Student: The target is the DNA/RNA-binding protein Alba from Thermoprotei, and the binder is a nanobody. Both are numbered sequentially along the chain shown.
Target sequence: MSMEESRITIGNKPILDYIVSIAILFNQGVKRIVIRGKGDNISKAVAVYNAIKERMGDAVKLSDVRIGSENRKGKLTSFIEIVIERIM
Starting nanobody: QVQLVESGGGLVQAGGSLRLSCGASGTSFRINRMGWYRQASGKQRELVASIVDDGFTVYADSVKGRFTISRDNAKNTVYLQMNSLKPEDTAVYYCKAVYRTRLREYEYWGQGTQVTVSS

The two are predicted to dock like this:
């Protein structure tokens, strides 16, 4: 049985690499993907979402956007989570 | 005006193959995304497969492993190779093209081609 949800944390790889990873996960039967970006990677997470939406069109739906901050080792870091769902 | 013309439909026995083609005429612009939808009698139109001009593809779960979408960017033509056809693949198949400018997206639809898969 395929995973219901998977997470992709945005780092230093090119945007295209994240697009390929998302495509692979959808092709493996994952129904929902969380694109997570922290600090300097927040804008990049949005760019990955935009690139996916441009490519997939009505095959993908934006289902949620979560924003906030987390405390890690005494440092407060902002984050975004962009939740997308595959439409059959 | 942009016109989409589908071809390649027909009657085929289960297990057989068909290749659909759809060409965009009336424009020299490269079409951003092209794809195939199908509508069986009494059902809603559903996405079958789509392909972006950089080669990125999407497939419906029901056709993965059996259908392959491809395109020729120079001709603004999209193809759907349909293998291992099943009676449930019977539908009118429609070509869709999406052209995007800075300001908006334009959608174009073909007239459809019938695919009938007999047992």
């Amino acid at each position: 049985m395929s995973m219901e949800e998977s997470r992709i944390t945005i780092g230093n790889k090119p945007i295209l690499d994240y697009i390929v990873s998302i495509a692979i996960l959808f092709n493996q039967g994952v129904k929902r993907i969380v694109i997570r970006g922290k600090g300097d990677n927040i804008s990049k997470a949005v760019a990955v979402y935009n690139a996916i939406k441009e490519r997939m069109g009505d095959a993908v739906k934006l289902s949620d956007v979560r924003i906030g901050s987390e405390n890690r080792k005494g440092k407060l870091t902002s984050f975004i989570e962009i939740v997308i769902e595959r439409i059959m | 005006q942009v016109q989409l013309v589908e071809s390649g439909g027909g009657l085929v026995q289960a297990g057989g193959s068909l290749r659909l083609s759809c060409g965009a005429s009336g424009t020299s612009f490269r079409i951003n995304r092209m794809g195939w939808y199908r509508q069986a009698s009494g059902k809603q139109r559903e996405l079958v497969a789509s392909i972006v001009d950089d080669g990125f593809t999407v497939y419906a779960d029901s056709v993965k492993g059996r259908f392959t979408i491809s395109r020729d960017n120079a001709k603004n033509t999209v193809y759907l190779q349909m293998n291992s056809l099943k009676p449930e693949d019977t539908a009118v198949y429609y070509c869709k093209a999406v052209y995007r400018t800075r300001l908006r997206e334009y959608e174009y639809w073909g007239q459809g081609t019938q695919v009938t898969v007999s047992s």
Every structure here is computed, and every verdict on binding comes from scoring those predicted structures, not from measurement.

Student: The first mutation is Y59R, in CDR2. What does Y59 do in the template, and what happens to the mutant?

Tutor: The backbone of Y59 hydrogen-bonds to the target's R86. The mutant is predicted to improve binding, plainly though not hugely, so it becomes the template. R59 keeps that same backbone bond. Nearby, binder L47 and V58 now pack on the target's M88, while D61 gives up its packing there and K64 no longer sits close to the like-charged R86. Losing that repulsion may help, but no contact from the new side chain itself explains the gain.

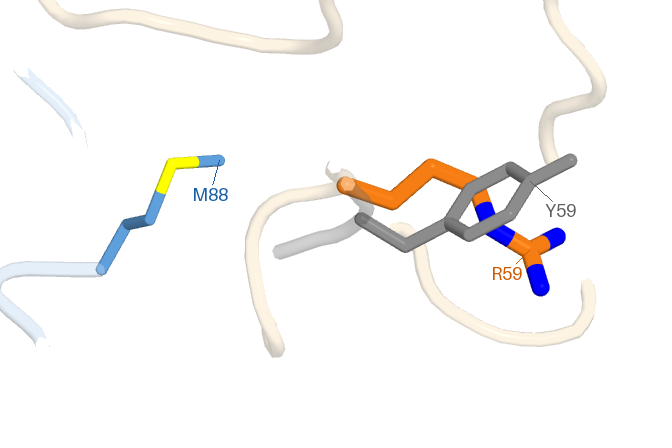
Close-up of Y59R near target residue M88, with the old side chain gray, the new one orange and the target blue. The close-ups each come from a single predicted structure, whose polar contacts are dashed; some don't hold up in repeat predictions, and the text doesn't count them.

Student: Next is F56V, also in CDR2. F56 lies against the target's I19, A23, R55 and M56. Can a smaller hydrophobic side chain do its job?

Tutor: Not by the model: the mutant is expected to be a far weaker binder, and the template stays. The position of V56 isn't predicted with confidence, so its contacts can't be listed. Valine is smaller and lacks the aromatic ring, so it probably covers less of this mostly greasy patch.

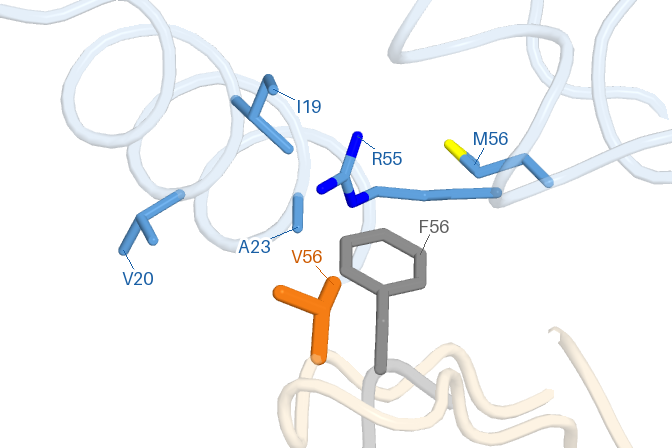
Close-up of F56V, with target residues I19, V20, A23, R55 and M56.

Student: Then V58F, two residues along. V58 touches target residues M56, A59 and M88. What does a larger, aromatic side chain do?

Tutor: In this template it is predicted to be strongly deleterious, so V58 remains. The model doesn't settle where F58 goes. Its extra bulk may be hard to accommodate here, but that is only an inference.

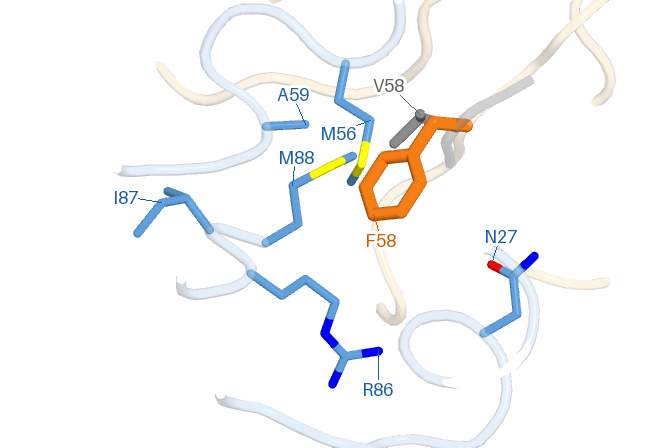
Close-up of V58F, with target residues N27, M56, A59, R86, I87 and M88.

Student: And V58I, a gentler change at the same place?

Tutor: It is less likely to bind, by the model, though the drop is smaller than for phenylalanine. The template is unchanged. I58 still packs on the target's M56 and M88 and adds R86, but leaves A59. The backbone of T57 even gains a hydrogen bond to N27. Those contacts don't explain the loss.

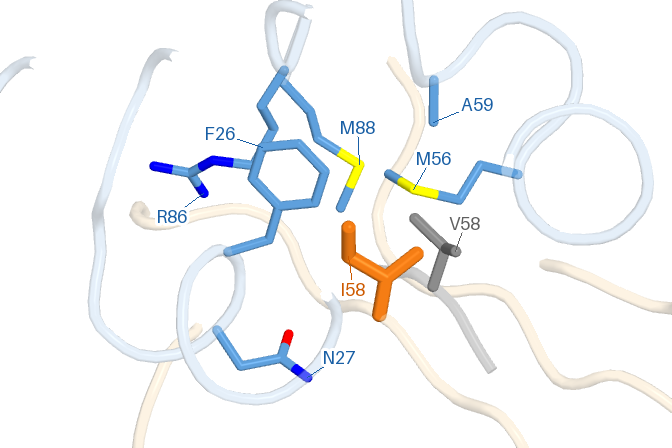
Close-up of V58I, with target residues F26, N27, M56, A59, R86 and M88.

Student: Now CDR1, with R33Q. The R33 side chain hydrogen-bonds to the backbone of the target's E54. Glutamine can hydrogen-bond too, so is that enough?

Tutor: Apparently not: the mutation is predicted to destabilize the complex severely, and R33 is kept. No reliable placement emerges for Q33. Glutamine is neutral, so a likely cost is the attraction between arginine's positive charge and the acidic E54.

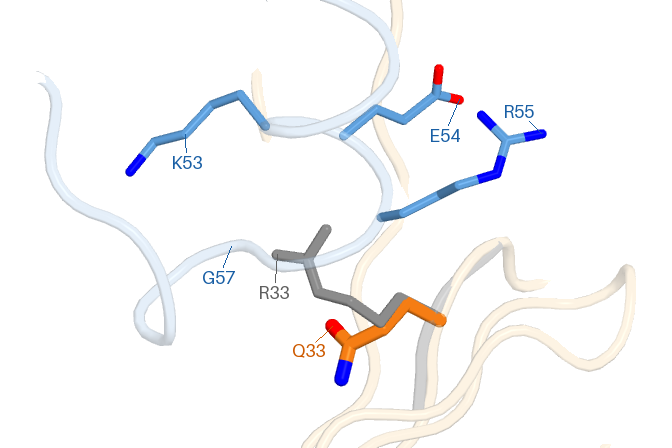
Close-up of R33Q laid onto the earlier design's pose, with target residues K53, E54, R55 and G57.

Student: Back to CDR2 for F56A. In the template, F56 still covers I19, A23, R55 and M56. What if it is cut down to alanine?

Tutor: The mutant is expected to be a weaker binder, by a clear margin, so F56 stays. A56 only grazes the target's R55. Elsewhere, binder D61 loses its salt bridge with K31, and K64 loses its hydrogen bond to the backbone of N27. The simplest inference is that alanine is too small to replace the lost hydrophobic contact.

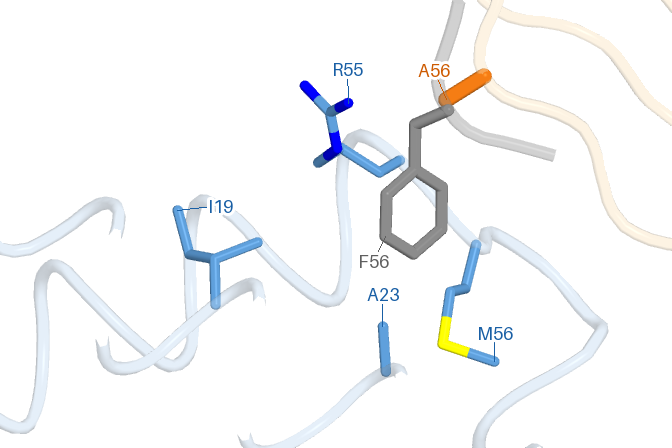
Close-up of F56A, with target residues I19, A23, R55 and M56.

Student: In CDR3, R100 packs against the target's E54. What does R100S do?

Tutor: It is predicted to impair binding badly, and the template holds. The model is unsure where S100 sits. Serine is short and uncharged, so it probably can't offer E54 what arginine does.

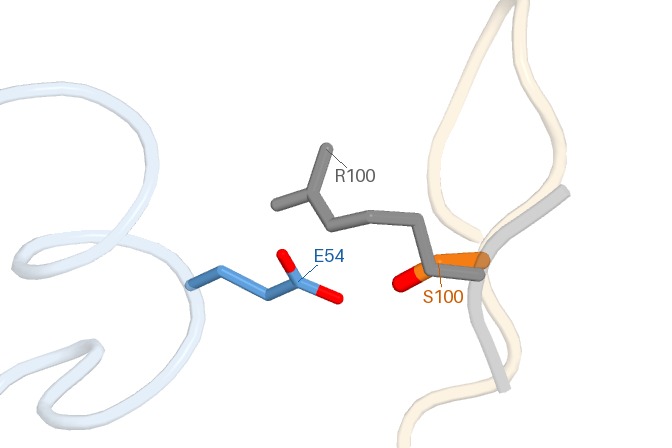
Close-up of R100S, with target residue E54.

Student: V52W puts a big aromatic side chain in CDR2, where V52 packs on the target's R55. Better coverage?

Tutor: The model says the opposite: the mutation is predicted to be highly deleterious and isn't carried forward. W52 has no dependable position. Tryptophan is much larger than valine, so crowding is a reasonable guess.

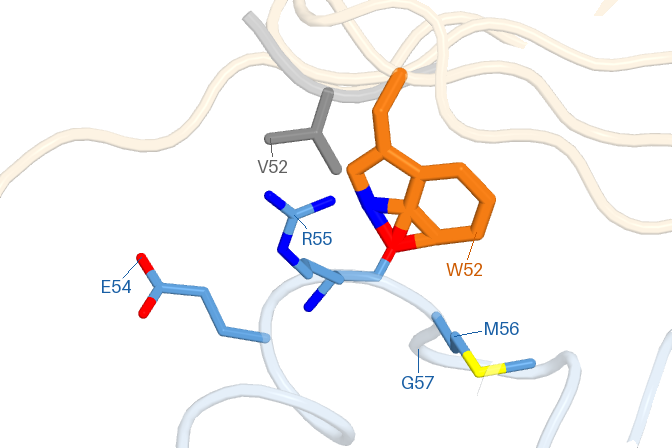
Close-up of V52W, with target residues E54, R55, M56 and G57.

Student: Would R100Y suit E54 better than serine did? It is at least large.

Tutor: R100Y is still less likely to bind than the template, by the model, though its fall is milder than serine's. R100 remains. Y100's placement is uncertain too. Like serine, tyrosine lacks the positive charge that suits an acidic neighbour.

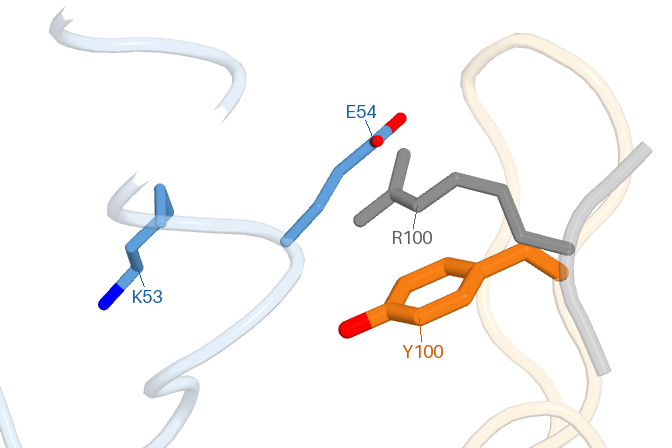
Close-up of R100Y, with target residues K53 and E54.

Student: Now a double mutant, V52S/V58F. V52 packs on R55, and V58 on M56, A59 and M88. V58F has already been tried alone. Does the company of S52 matter?

Tutor: It seems to. The pair is predicted to stabilize the complex by a large margin, and the double mutant becomes the template. S52 still packs on R55, while F58 reaches A23, M56 and M88. F56 now also touches L16 and V20, though it leaves M56, and the backbone of T57 bonds to N27. The backbone bond from R59 to R86 is lost. Perhaps the smaller serine makes room for the ring, but V52S was never tested alone, so the gain belongs to the pair.

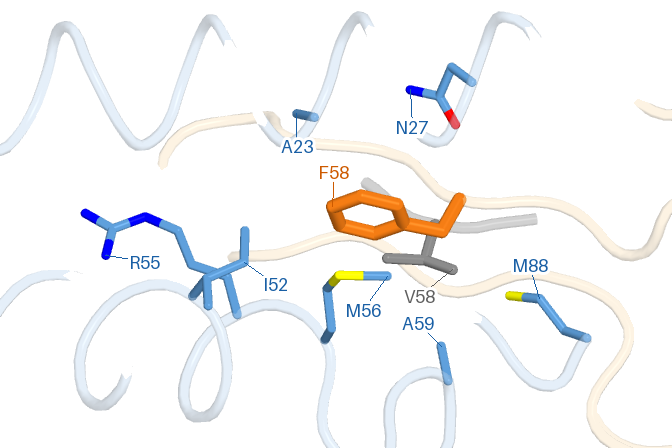
Close-up of V58F in the V52S/V58F mutant, with target residues A23, N27, I52, R55, M56, A59 and M88.

Student: S50T is next, at the start of CDR2. S50 has no steady contact with the target. Can one extra methyl group matter?

Tutor: It is predicted to be beneficial, a plain step up, and T50 joins the template. T50 lightly touches the target's R55, M56 and A59. R33 also gains packing on G57, while R100 no longer packs on E54. Threonine's slightly greater size may account for the new touches, but they are faint, so they explain the gain only in part.

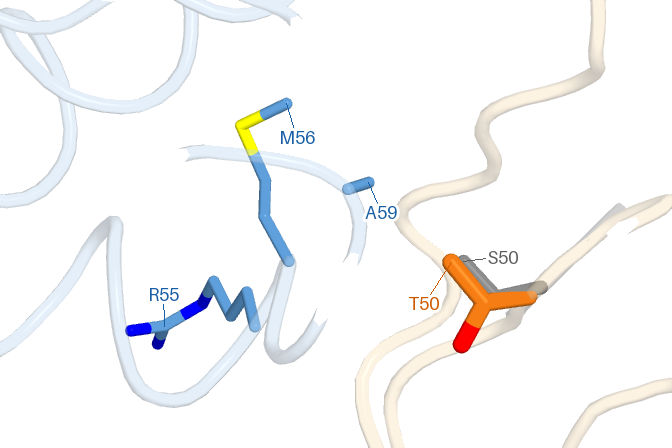
Close-up of S50T, with target residues R55, M56 and A59.

Student: In CDR1, N32 just brushes the target's E54. What about N32Y?

Tutor: Predicted to be neutral: the mutant scores about level with the template, which stays as it was. Y32 makes no steady contact with the target, although neighbouring R33 gains packing on R55. Since N32 contributed so little contact, there was probably little to lose.

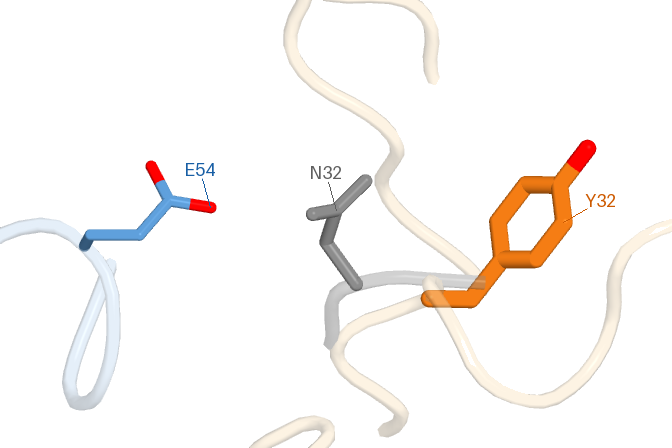
Close-up of N32Y, with target residue E54.

Student: F58 now packs on A23, N27, M56 and M88. How does F58I compare?

Tutor: It is expected to be a far weaker binder, so F58 is retained. I58 has plenty of neighbours, namely F26, M56, A59, R86 and M88, but it loses A23 and N27. R33, Y37 and R100 even pick up packing on M56, D58 and E54 respectively, while L47 leaves D58. The number of contacts clearly isn't the explanation; losing the aromatic ring may be part of it.

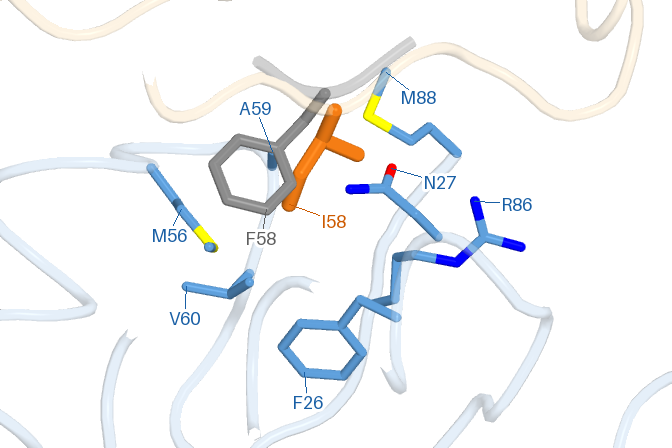
Close-up of F58I, with target residues F26, N27, M56, A59, V60, R86 and M88.

Student: And F58V, which restores the original valine but keeps S52 and T50?

Tutor: Again the model predicts a severe loss, and the template doesn't change. V58 returns to M56, A59 and M88. F56 regains M56 but drops L16 and V20, and L47 leaves D58. So in this background F58 itself matters, probably through its larger aromatic surface.

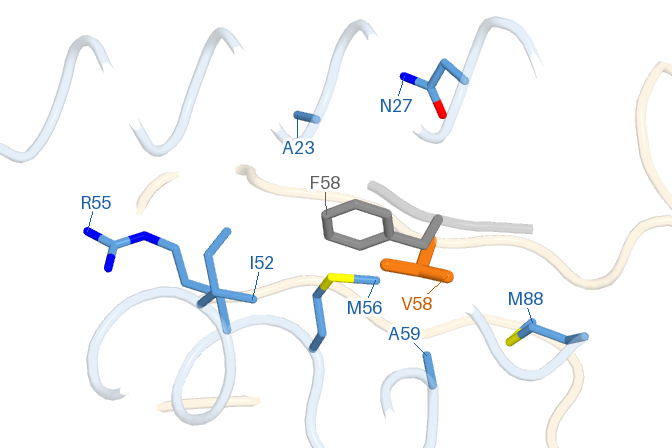
Close-up of F58V, with target residues A23, N27, I52, R55, M56, A59 and M88.

Student: F56 now packs on L16, I19, V20, A23 and R55. What would F56K do?

Tutor: It is predicted to destabilize the complex drastically, so F56 stays. K56 can't be placed with confidence. A positive charge is a poor match for four hydrophobic residues and for the equally positive R55.

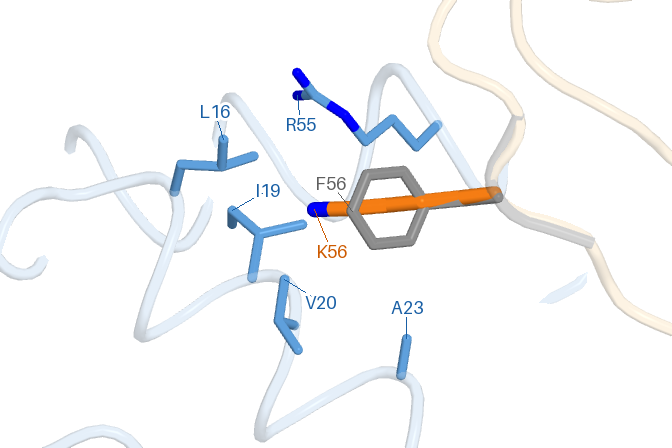
Close-up of F56K laid onto the earlier design's pose, with target residues L16, I19, V20, A23 and R55.

Student: Another double mutant is T50N/F56S. T50 only grazes R55, M56 and A59, and F56 has the contacts just described. Can polar side chains work here?

Tutor: Together they are much less likely to bind, by the model, and neither is kept. N50 does gain a hydrogen bond to the backbone of M56, but S56 merely touches R55. F58 swaps A23 for A59, and the backbone bonds from T57 to N27 and from D61 to M88 disappear. The loss of F56's hydrophobic contact is a plausible cause, yet the two mutations can't be separated here.

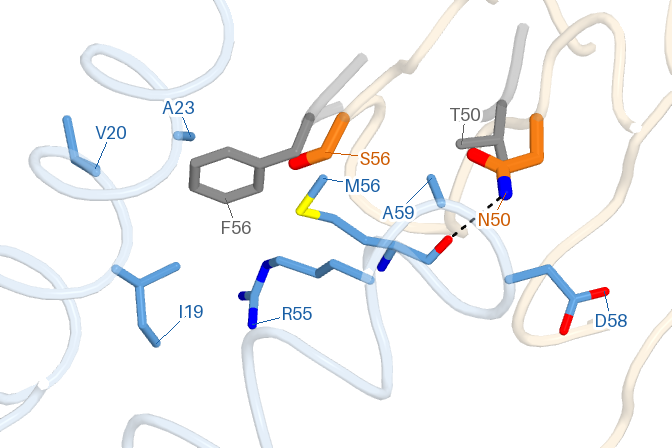
Close-up of T50N/F56S, with target residues I19, V20, A23, R55, M56, D58 and A59.

Student: F58Q offers hydrogen bonds where F58 packs on A23, N27, M56 and M88. A fair trade?

Tutor: Not according to the predictions, which make it a plainly weaker binder; the template stands. Q58 hydrogen-bonds to N27 and R86 and packs on M56 and A59, and R33 gains M56. But contact with A23 and M88 is gone, and the new polar bonds probably don't repay that hydrophobic loss.

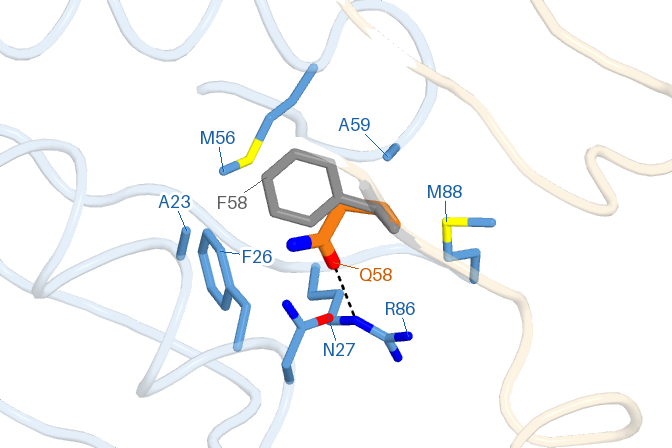
Close-up of F58Q, with target residues A23, F26, N27, M56, A59, R86 and M88.

Student: What about F58L, which stays hydrophobic and fairly large?

Tutor: It too is predicted to impair binding, clearly but not drastically, so F58 remains. L58 packs on F26, M56 and M88, losing A23 and N27. R33 gains M56 and R100 regains E54, while L47 leaves D58. Leucine is greasy but not aromatic, which may be what is missing.

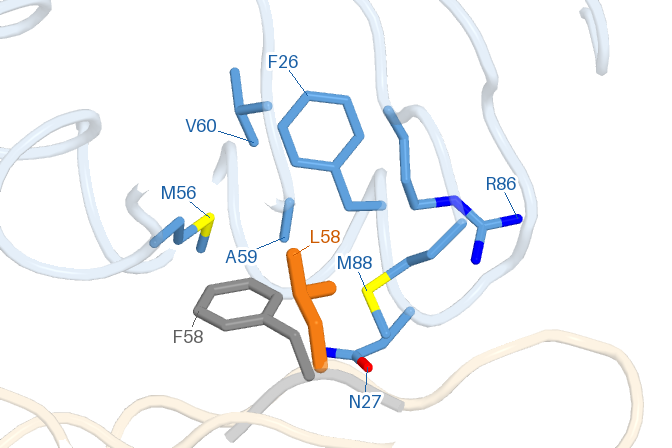
Close-up of F58L, with target residues F26, N27, M56, A59, V60, R86 and M88.

Student: Which design is the overall best?

Tutor: The one carrying Y59R, V52S, V58F and S50T, which is expected to be a far stronger binder than the start.
Best design: QVQLVESGGGLVQAGGSLRLSCGASGTSFRINRMGWYRQASGKQRELVATISDDGFTFRADSVKGRFTISRDNAKNTVYLQMNSLKPEDTAVYYCKAVYRTRLREYEYWGQGTQVTVSS

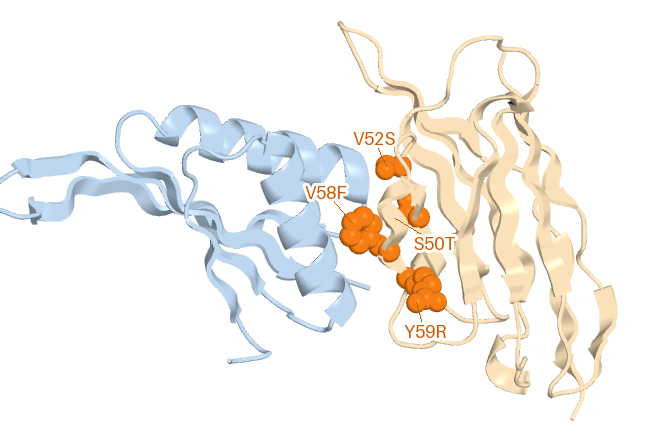
The whole complex, target pale blue and binder pale orange, with the side chains that differ from the start as orange spheres.

Student: So what does this target want from a binder?

Tutor: The predictions favor a CDR2 with aromatic side chains set against a hydrophobic patch. At 56, keep phenylalanine over L16, I19, V20 and A23: valine, alanine and lysine all fall short, and serine does too, though only alongside T50N. At 58, phenylalanine is favored once S52 is present, and isoleucine, valine, leucine and glutamine are all worse there. With V52 in place, however, phenylalanine at 58 is itself strongly disfavored, so treat 52 and 58 as a pair. Keep 52 small and avoid tryptophan.

Facing the acidic E54, keep arginine at 33 and 100; the neutral replacements tried all score worse. Threonine at 50 and arginine at 59 are favored, for reasons the contacts only partly show. Position 32 tolerates the one change tried. Binder D54 with R55, D61 with K31 and R86, and K96 with D58 pair opposite charges. None of those three was mutated, so keeping them is sensible but untested. Above all, avoid trading the hydrophobic contact at 56 and 58 for polar groups, even ones that gain hydrogen bonds.